Biochemist: The target is a DUF1890 domain-containing protein from Methanocorpusculaceae: MGEVLILIGCPQIPVQSPLVLYIADFLQDAGHHPIVAANPSAKQLIKTSDPKSHYVSEYKDVEKAIGELADGTIEYPLIISLIHNDAGLTYTATTSAVAPKALLVSVLFGEHAYDLAEEIEYPTEKVVAPVTHNTRPLLIKLDEVLEWAVLKI

The starting design is a 93-residue minibinder: NEEKKIRKFFRKILIILMLAKLKLLKAIKEGDSSEEEIEEFIDFAKEYLELGKEFRKEGREKYDGAAIELIESIIKLASEILTLAEKLRERLR

Structure prediction before any mutation:
């Protein structure tokens, strides 16, 4: 029963694409439909790693996805936001404001992940590790939070 | 620290602008905005566009790269709001 929005940033940090695929796989296994909101460059990188669309079959433009939340056209029980810079913080804060009923999970990565996590002022579950290439430091906590999140919805 | 506070300030401006753009896009879709509301969007956008340009002028020597990116985003978004609001005003004439 569930479409889950995965909101992602620009593709500057290599670990983002494998994280998206990992999360999408988890959601499909839990019986949910992942939708990735991405800019064109980030979308293209994911599609290069998922050429048959096995993990992600539906993409939206980031601003369009947030606009649909803001005007009430669509609702998601769960939104998972991948954050590695100030722009990501800004998009996620806006998303929290326009979709206050959605369960929000913030996955913070990259060199400044801890600093970015400290700046969050909206209610969210957090998964934080300062990684750029290797997903492993994130995976134990990510699994725990994703398991919790899909049970809650 | 002072750099972190400056970036937080610019992020708050961006959130304000993003919310304003979303409100304006809804108004365009629904088509029931008054002339007064549209002029408020135009004035708002002009003020933030000018503010962003002043930060950009100052900031090439004062701000770190992340802050510069935020300033450029402020200018871009304020300009987009202005363009949208001016198009909405033309539609009502």
């Amino acid at each position: 029963m569930g479409e889950v929005l995965i909101l992602i940033g620009c593709p500057q940090i290599p670990v983002q694409s494998p994280l998206v695929l990992y999360i999408a796989d988890f959601l499909q296994d839990a019986g949910h439909h992942p939708i990735v909101a991405a800019n064109p460059s980030a979308k293209q990188l994911i599609k290069t790693s998922d050429p048959k669309s096995h993990y992600v079959s539906e993409y939206k433009d980031v601003e369009k996805a947030i606009g649909e939340l803001a005007d009430g056209t669509i609702e998601y029980p769960l939104i998972i936001s991948l954050i590695h810079n100030d722009a990501g913080l800004t998009y996620t804060a806006t998303t929290s404001a326009v979709a206050p009923k959605a369960l929000l999970v913030s996955v913070l990565f990259g060199e400044h992940a801890y600093d970015l996590a400290e700046e969050i002022e909206y209610p969210t579950e957090k998964v934080v590790a300062p990684v750029t290439h290797n997903t492993r430091p994130l995976l134990i906590k990510l699994d725990e939070v994703l398991e919790w999140a899909v049970l809650k919805i | 620290n002072e750099e972190k506070k400056i970036r937080k300030f610019f992020r708050k401006i961006l959130i304000i602008l993003m919310l304003a753009k979303l409100k304006l896009l809804k108004a365009i879709k629904e088509g029931d905005s008054s002339e007064e509301e549209i002029e408020e969007f135009i004035d708002f956008a002009k003020e933030y566009l000018e503010l962003g340009k002043e930060f950009r002028k100052e900031g090439r020597e004062k701000y770190d790269g992340a802050a510069i990116e935020l300033i450029e985003s402020i200018i871009k978004l304020a300009s987009e709001i202005l363009t949208l609001a001016e198009k909405l005003r033309e539609r009502l004439r």

How does it sit?

Structural biologist: Mostly on its first helix. Binder I15, M18 and L22 pack against a largely helical target surface including I66, A70, T90, Y91, A93 and T94. Around them, binder lysines and arginines pair with target E63, D71, D86, E118, E119 and E121. All structures and binding outcomes here are computed, not measured.

Biochemist: What does the binder mutant I13M/G65A do?

Structural biologist: Neither original residue has a steady target contact, and binding is predicted to stay about the same. The replacements make none either, and the parent sequence stays.

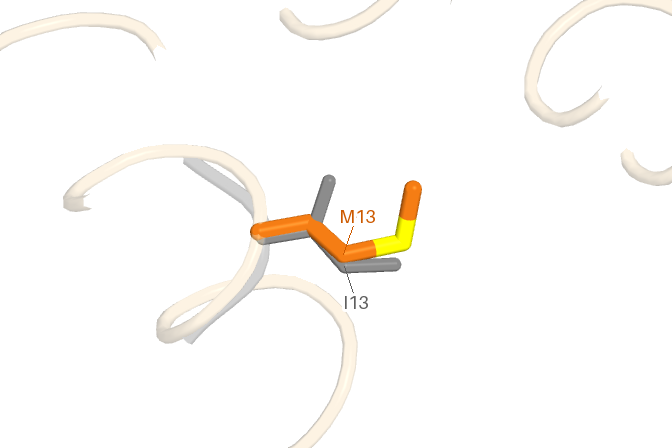
I13M, with no target residue close enough to draw; close-ups show old side chains in gray, new ones in orange and target residues in blue. Each close-up shows one of several predicted models, with close polar atoms joined by dashes; the text counts only contacts that most of the models share.

Biochemist: And M18E/L70R?

Structural biologist: Binder M18 packs against target T90, Y91 and T94, and L70 against target D86. The pair is predicted to diminish binding and is dropped. No reliable pose emerges. Burying a glutamate could be costly, but either edit may be responsible.

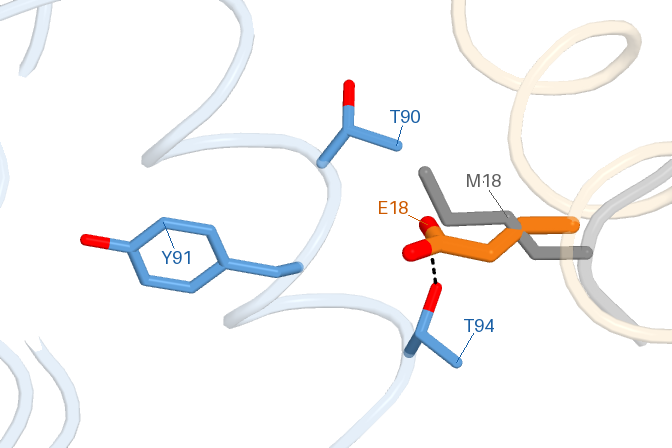
M18E with target T90, Y91 and T94.

Biochemist: What about K76R/L77V, in the third helix?

Structural biologist: Neither residue steadily touches the target. This mutant is predicted to stabilize the complex and becomes the parent sequence. R76 forms a salt bridge with target E63, plausibly through arginine's longer reach, while V77 makes no steady contact, though its contribution can't be separated. Binder K26 and K29 gain contacts with target D71 and T73 respectively, and M18 loses T90.

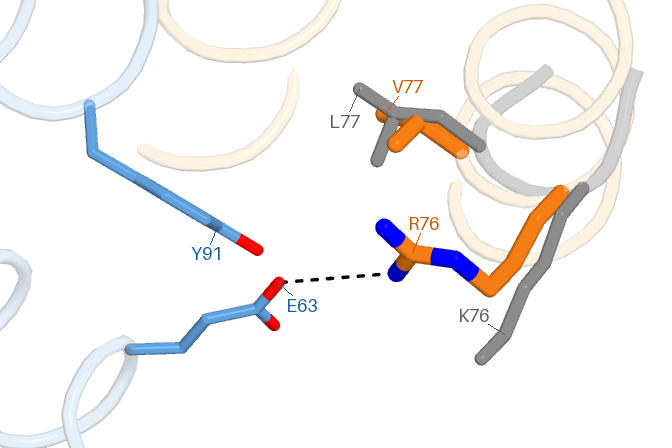
K76R/L77V with target E63 and Y91.

Biochemist: How does K8Q/L14F fare?

Structural biologist: Binder K8 pairs with target E121, and L14 rests on target T90. Together the edits are predicted to diminish binding sharply, so neither is kept. Q8 offers E121 only a hydrogen bond, while F14 still meets T90. Neighboring contacts shift, and binder K4 loses its bridge to target E118. Lost charge pairing or added bulk could explain it.

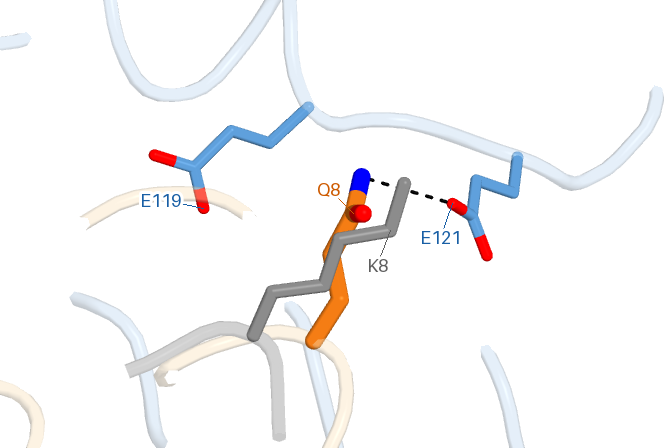
K8Q with target E119 and E121.

Biochemist: And M18H/L19Y?

Structural biologist: M18 now lies against target Y91 and T94, while L19 only grazes target T94, A97 and V98. These edits are predicted to destabilize the complex severely and are discarded. With no trustworthy pose, I can only suggest that polar rings suit this fairly nonpolar patch poorly.

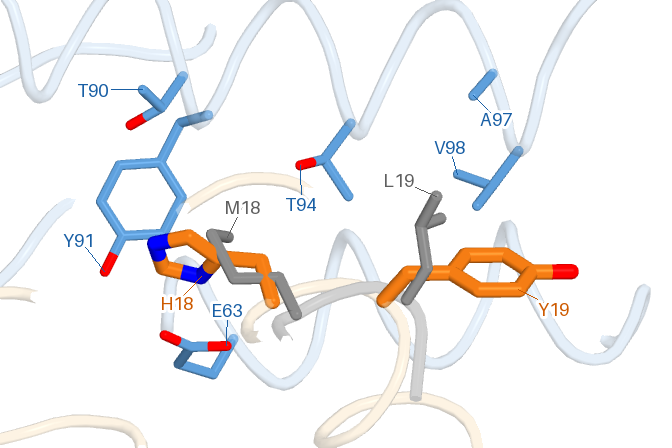
M18H/L19Y with target E63, T90, Y91, T94, A97 and V98.

Biochemist: What happens with K4P?

Structural biologist: K4 forms a salt bridge with target E118. Proline is predicted to diminish binding, so lysine stays. P4 has no steady contact. The missing charge probably matters, and proline may also disturb the helix.

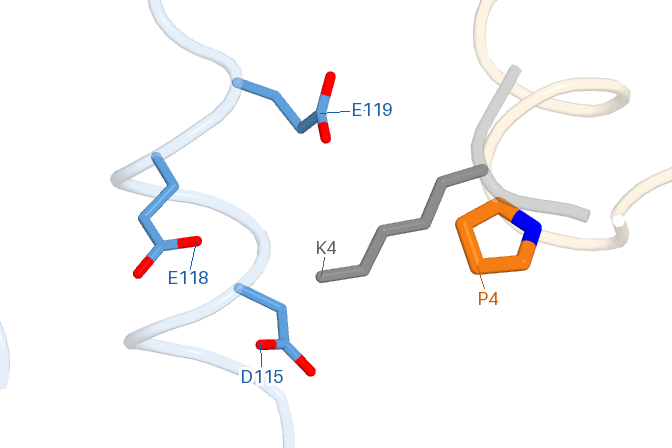
K4P with target D115, E118 and E119.

Biochemist: And L22I?

Structural biologist: L22 nestles against target I66 and A70. The swap is predicted to destabilize the complex greatly and isn't adopted. No dependable pose is found. Isoleucine is the same size but branches nearer the backbone, so shape is the likely problem.

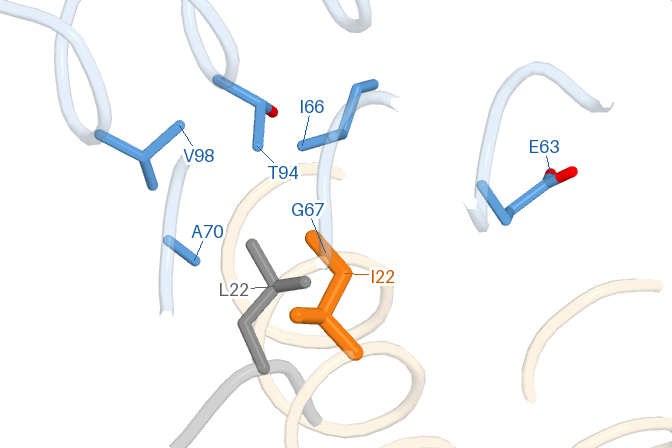
L22I with target E63, I66, G67, A70, T94 and V98.

Biochemist: What about I15V?

Structural biologist: I15 packs against target T90 and A93. Valine is predicted to boost binding and joins the parent sequence. It keeps only T90, but binder M18 regains T90 and L19 settles against target A97. Perhaps the smaller side chain lets the helix seat better.

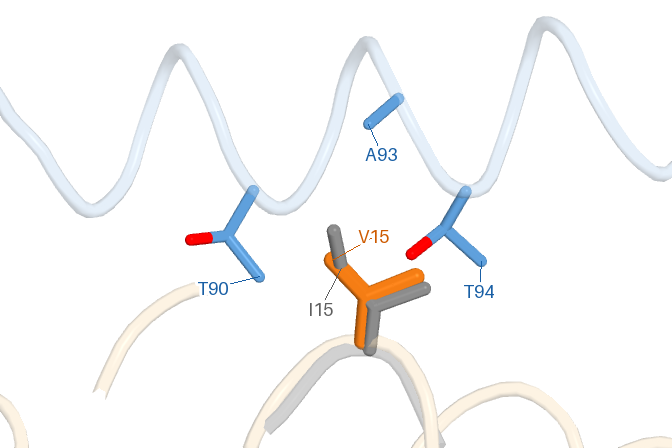
I15V with target T90, A93 and T94.

Biochemist: How about E35L/D64S?

Structural biologist: Neither E35, in the second helix, nor D64, in a loop, steadily meets the target. The mutant is predicted to stabilize the complex, and both edits carry forward. The new residues make no steady contact, and binder K4 stops packing on target E119, so contacts don't explain the gain. Less negative charge might help against this acidic surface.

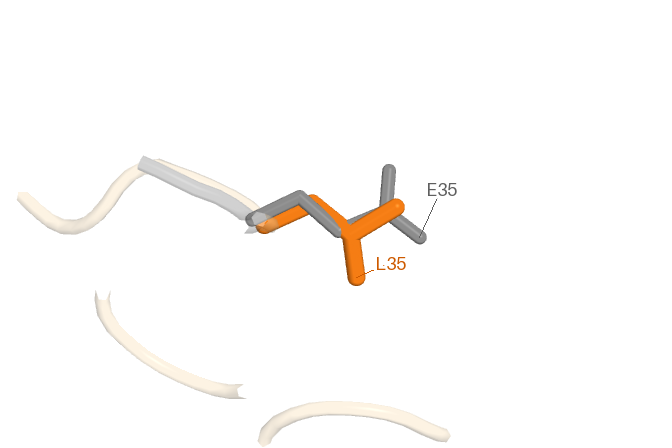
E35L, with no target residue near enough to show.

Biochemist: And M18F/L22F?

Structural biologist: M18 contacts target T90, Y91 and T94, and L22 contacts target I66 and A70. The phenylalanines are predicted to boost binding, giving a new parent sequence. F18 lies against target E63, T90 and Y91. F22 keeps leucine's partners and adds target E63, G67 and T94, while binder L19 loses target A97. The flat rings probably cover this surface more fully, though neither earns the credit alone.

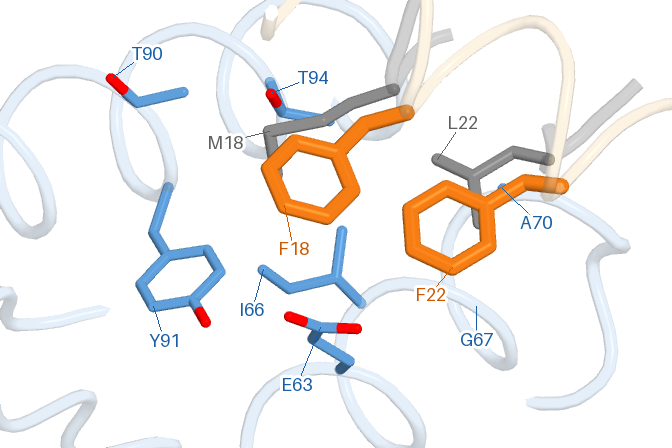
M18F/L22F with target E63, I66, G67, A70, T90, Y91 and T94.

Biochemist: What does L88A do?

Structural biologist: L88, in the third helix, has no steady target partner. Predicted binding is essentially unchanged. Alanine has no partner either, and the parent sequence keeps leucine.

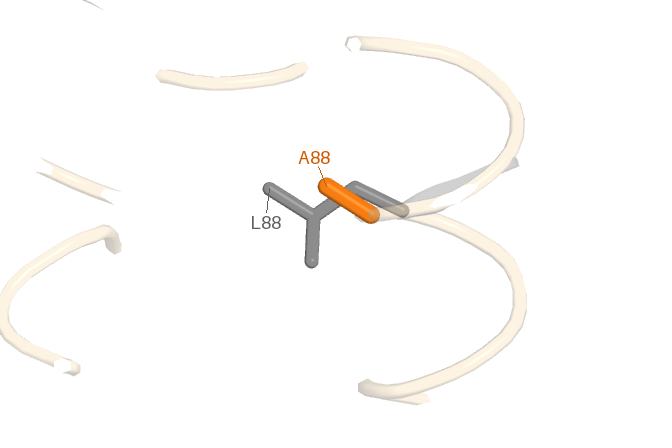
L88A, with no target residue close enough to draw.

Biochemist: And K21Y/K29T?

Structural biologist: K21 pairs with target E63, while K29 pairs with target D71 and hydrogen-bonds to T73. This combination is predicted to diminish binding steeply and is set aside. Neither replacement holds a steady contact, so the lost salt bridges are the likely cause, in unknown shares.

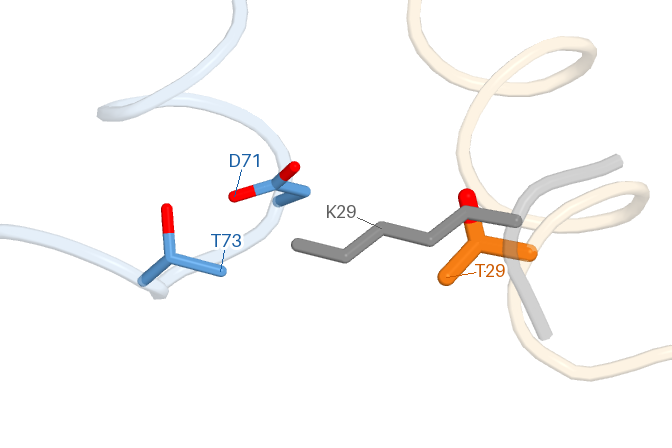
K29T with target D71 and T73.

Biochemist: What about E2R/D32T?

Structural biologist: Both residues lack steady target contacts. The complex is predicted to be about as stable as before, and the parent sequence stands. The replacements engage nothing either, so removing acidic residues doesn't automatically help.

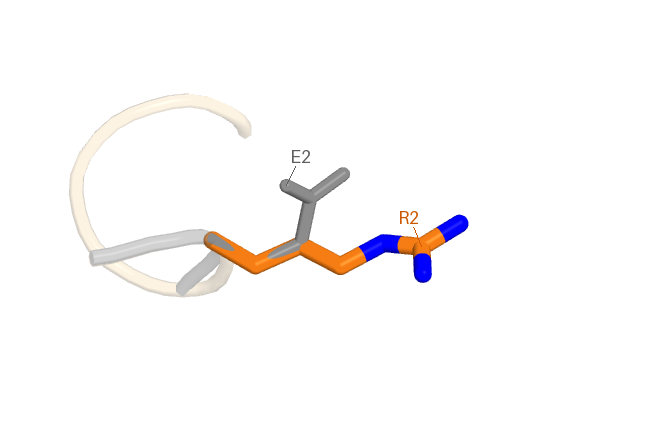
E2R, with no target residue within drawing range.

Biochemist: How does F18W/K29R fare?

Structural biologist: F18 packs against target E63, T90 and Y91, and K29 holds target D71 and T73. The mutant is predicted to destabilize the complex greatly and isn't retained. W18 loses T90, and R29 keeps D71 but loses T73. Binder R76 also lets go of target E63, although R7 gains a bridge to target E119. Either larger side chain could be disturbing the fit.

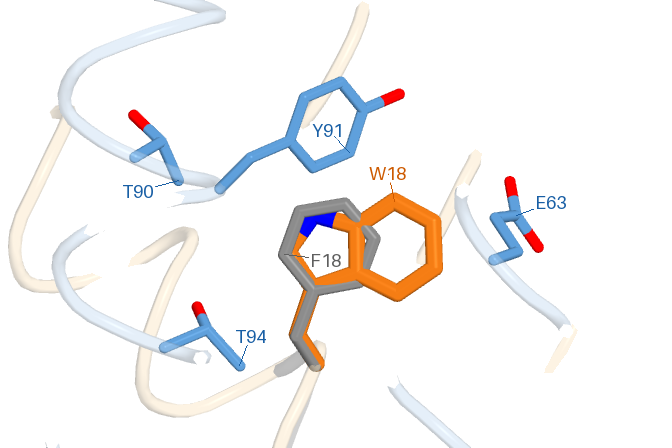
F18W with target E63, T90, Y91 and T94.

Biochemist: And E54K/E58Q?

Structural biologist: These second-helix glutamates have no steady target partners. The edits are predicted to leave binding much as it was and aren't carried forward. Their replacements also lack partners, suggesting that charge here matters little.

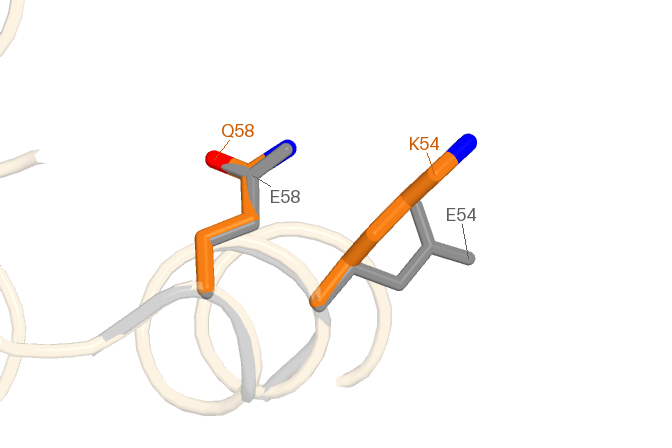
E54K/E58Q, with no target residue close enough to appear.

Biochemist: What about F18M/L19F?

Structural biologist: F18 sits against target E63, T90 and Y91, while L19 brushes target T94, A97 and V98. The pair is predicted to diminish binding heavily, so the parent sequence stays. M18 meets target Y91 and T94, F19 packs against A97 and V98, and binder V15 loses target T90. A ring at 19 may tilt the helix, though giving up F18 could also contribute.

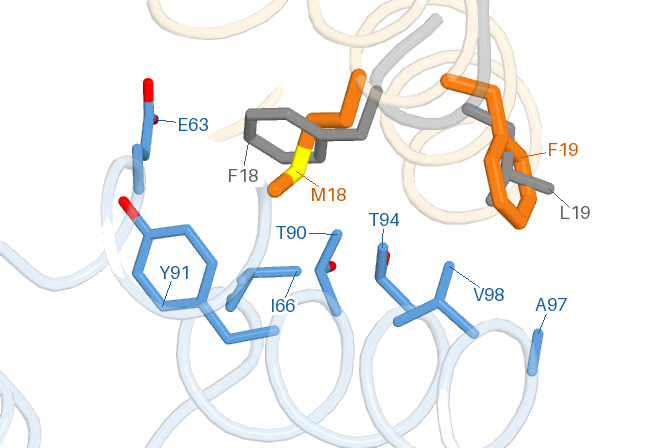
F18M/L19F with target E63, I66, T90, Y91, T94, A97 and V98.

Biochemist: Which design comes out best overall?

Structural biologist: The one carrying I15V/M18F/L22F/E35L/D64S/K76R/L77V: NEEKKIRKFFRKILVILFLAKFKLLKAIKEGDSSLEEIEEFIDFAKEYLELGKEFRKEGREKYSGAAIELIESIIRVASEILTLAEKLRERLR

It is predicted to bind far better than the start, with a confidently modelled interface.

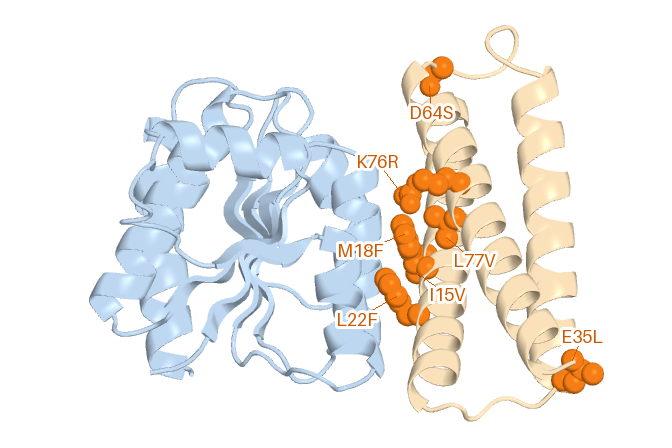
The final complex, with the target pale blue, the binder pale orange and side chains that differ from the start as orange spheres.

Biochemist: So what does this target want from a binder?

Structural biologist: The predictions favor a helix with a nonpolar center and positive flanks. In the center, they favor a small valine at binder position 15 against target T90, and phenylalanines at 18 and 22 across the surface around target I66, A70, Y91 and T94.

On the flanks, binder K4, R7, K8 and R11 pair with target D115, D86, E121 and E119 in the final model. Binder K21 and R76 pair with target E63, and K29 with target D71.

The predictions disfavor proline at binder position 4 and isoleucine at 22. Less certainly, since those edits came in pairs, they argue against polar residues or tryptophan at 18, aromatic rings at 19, and giving up the lysines at 8, 21 and 29.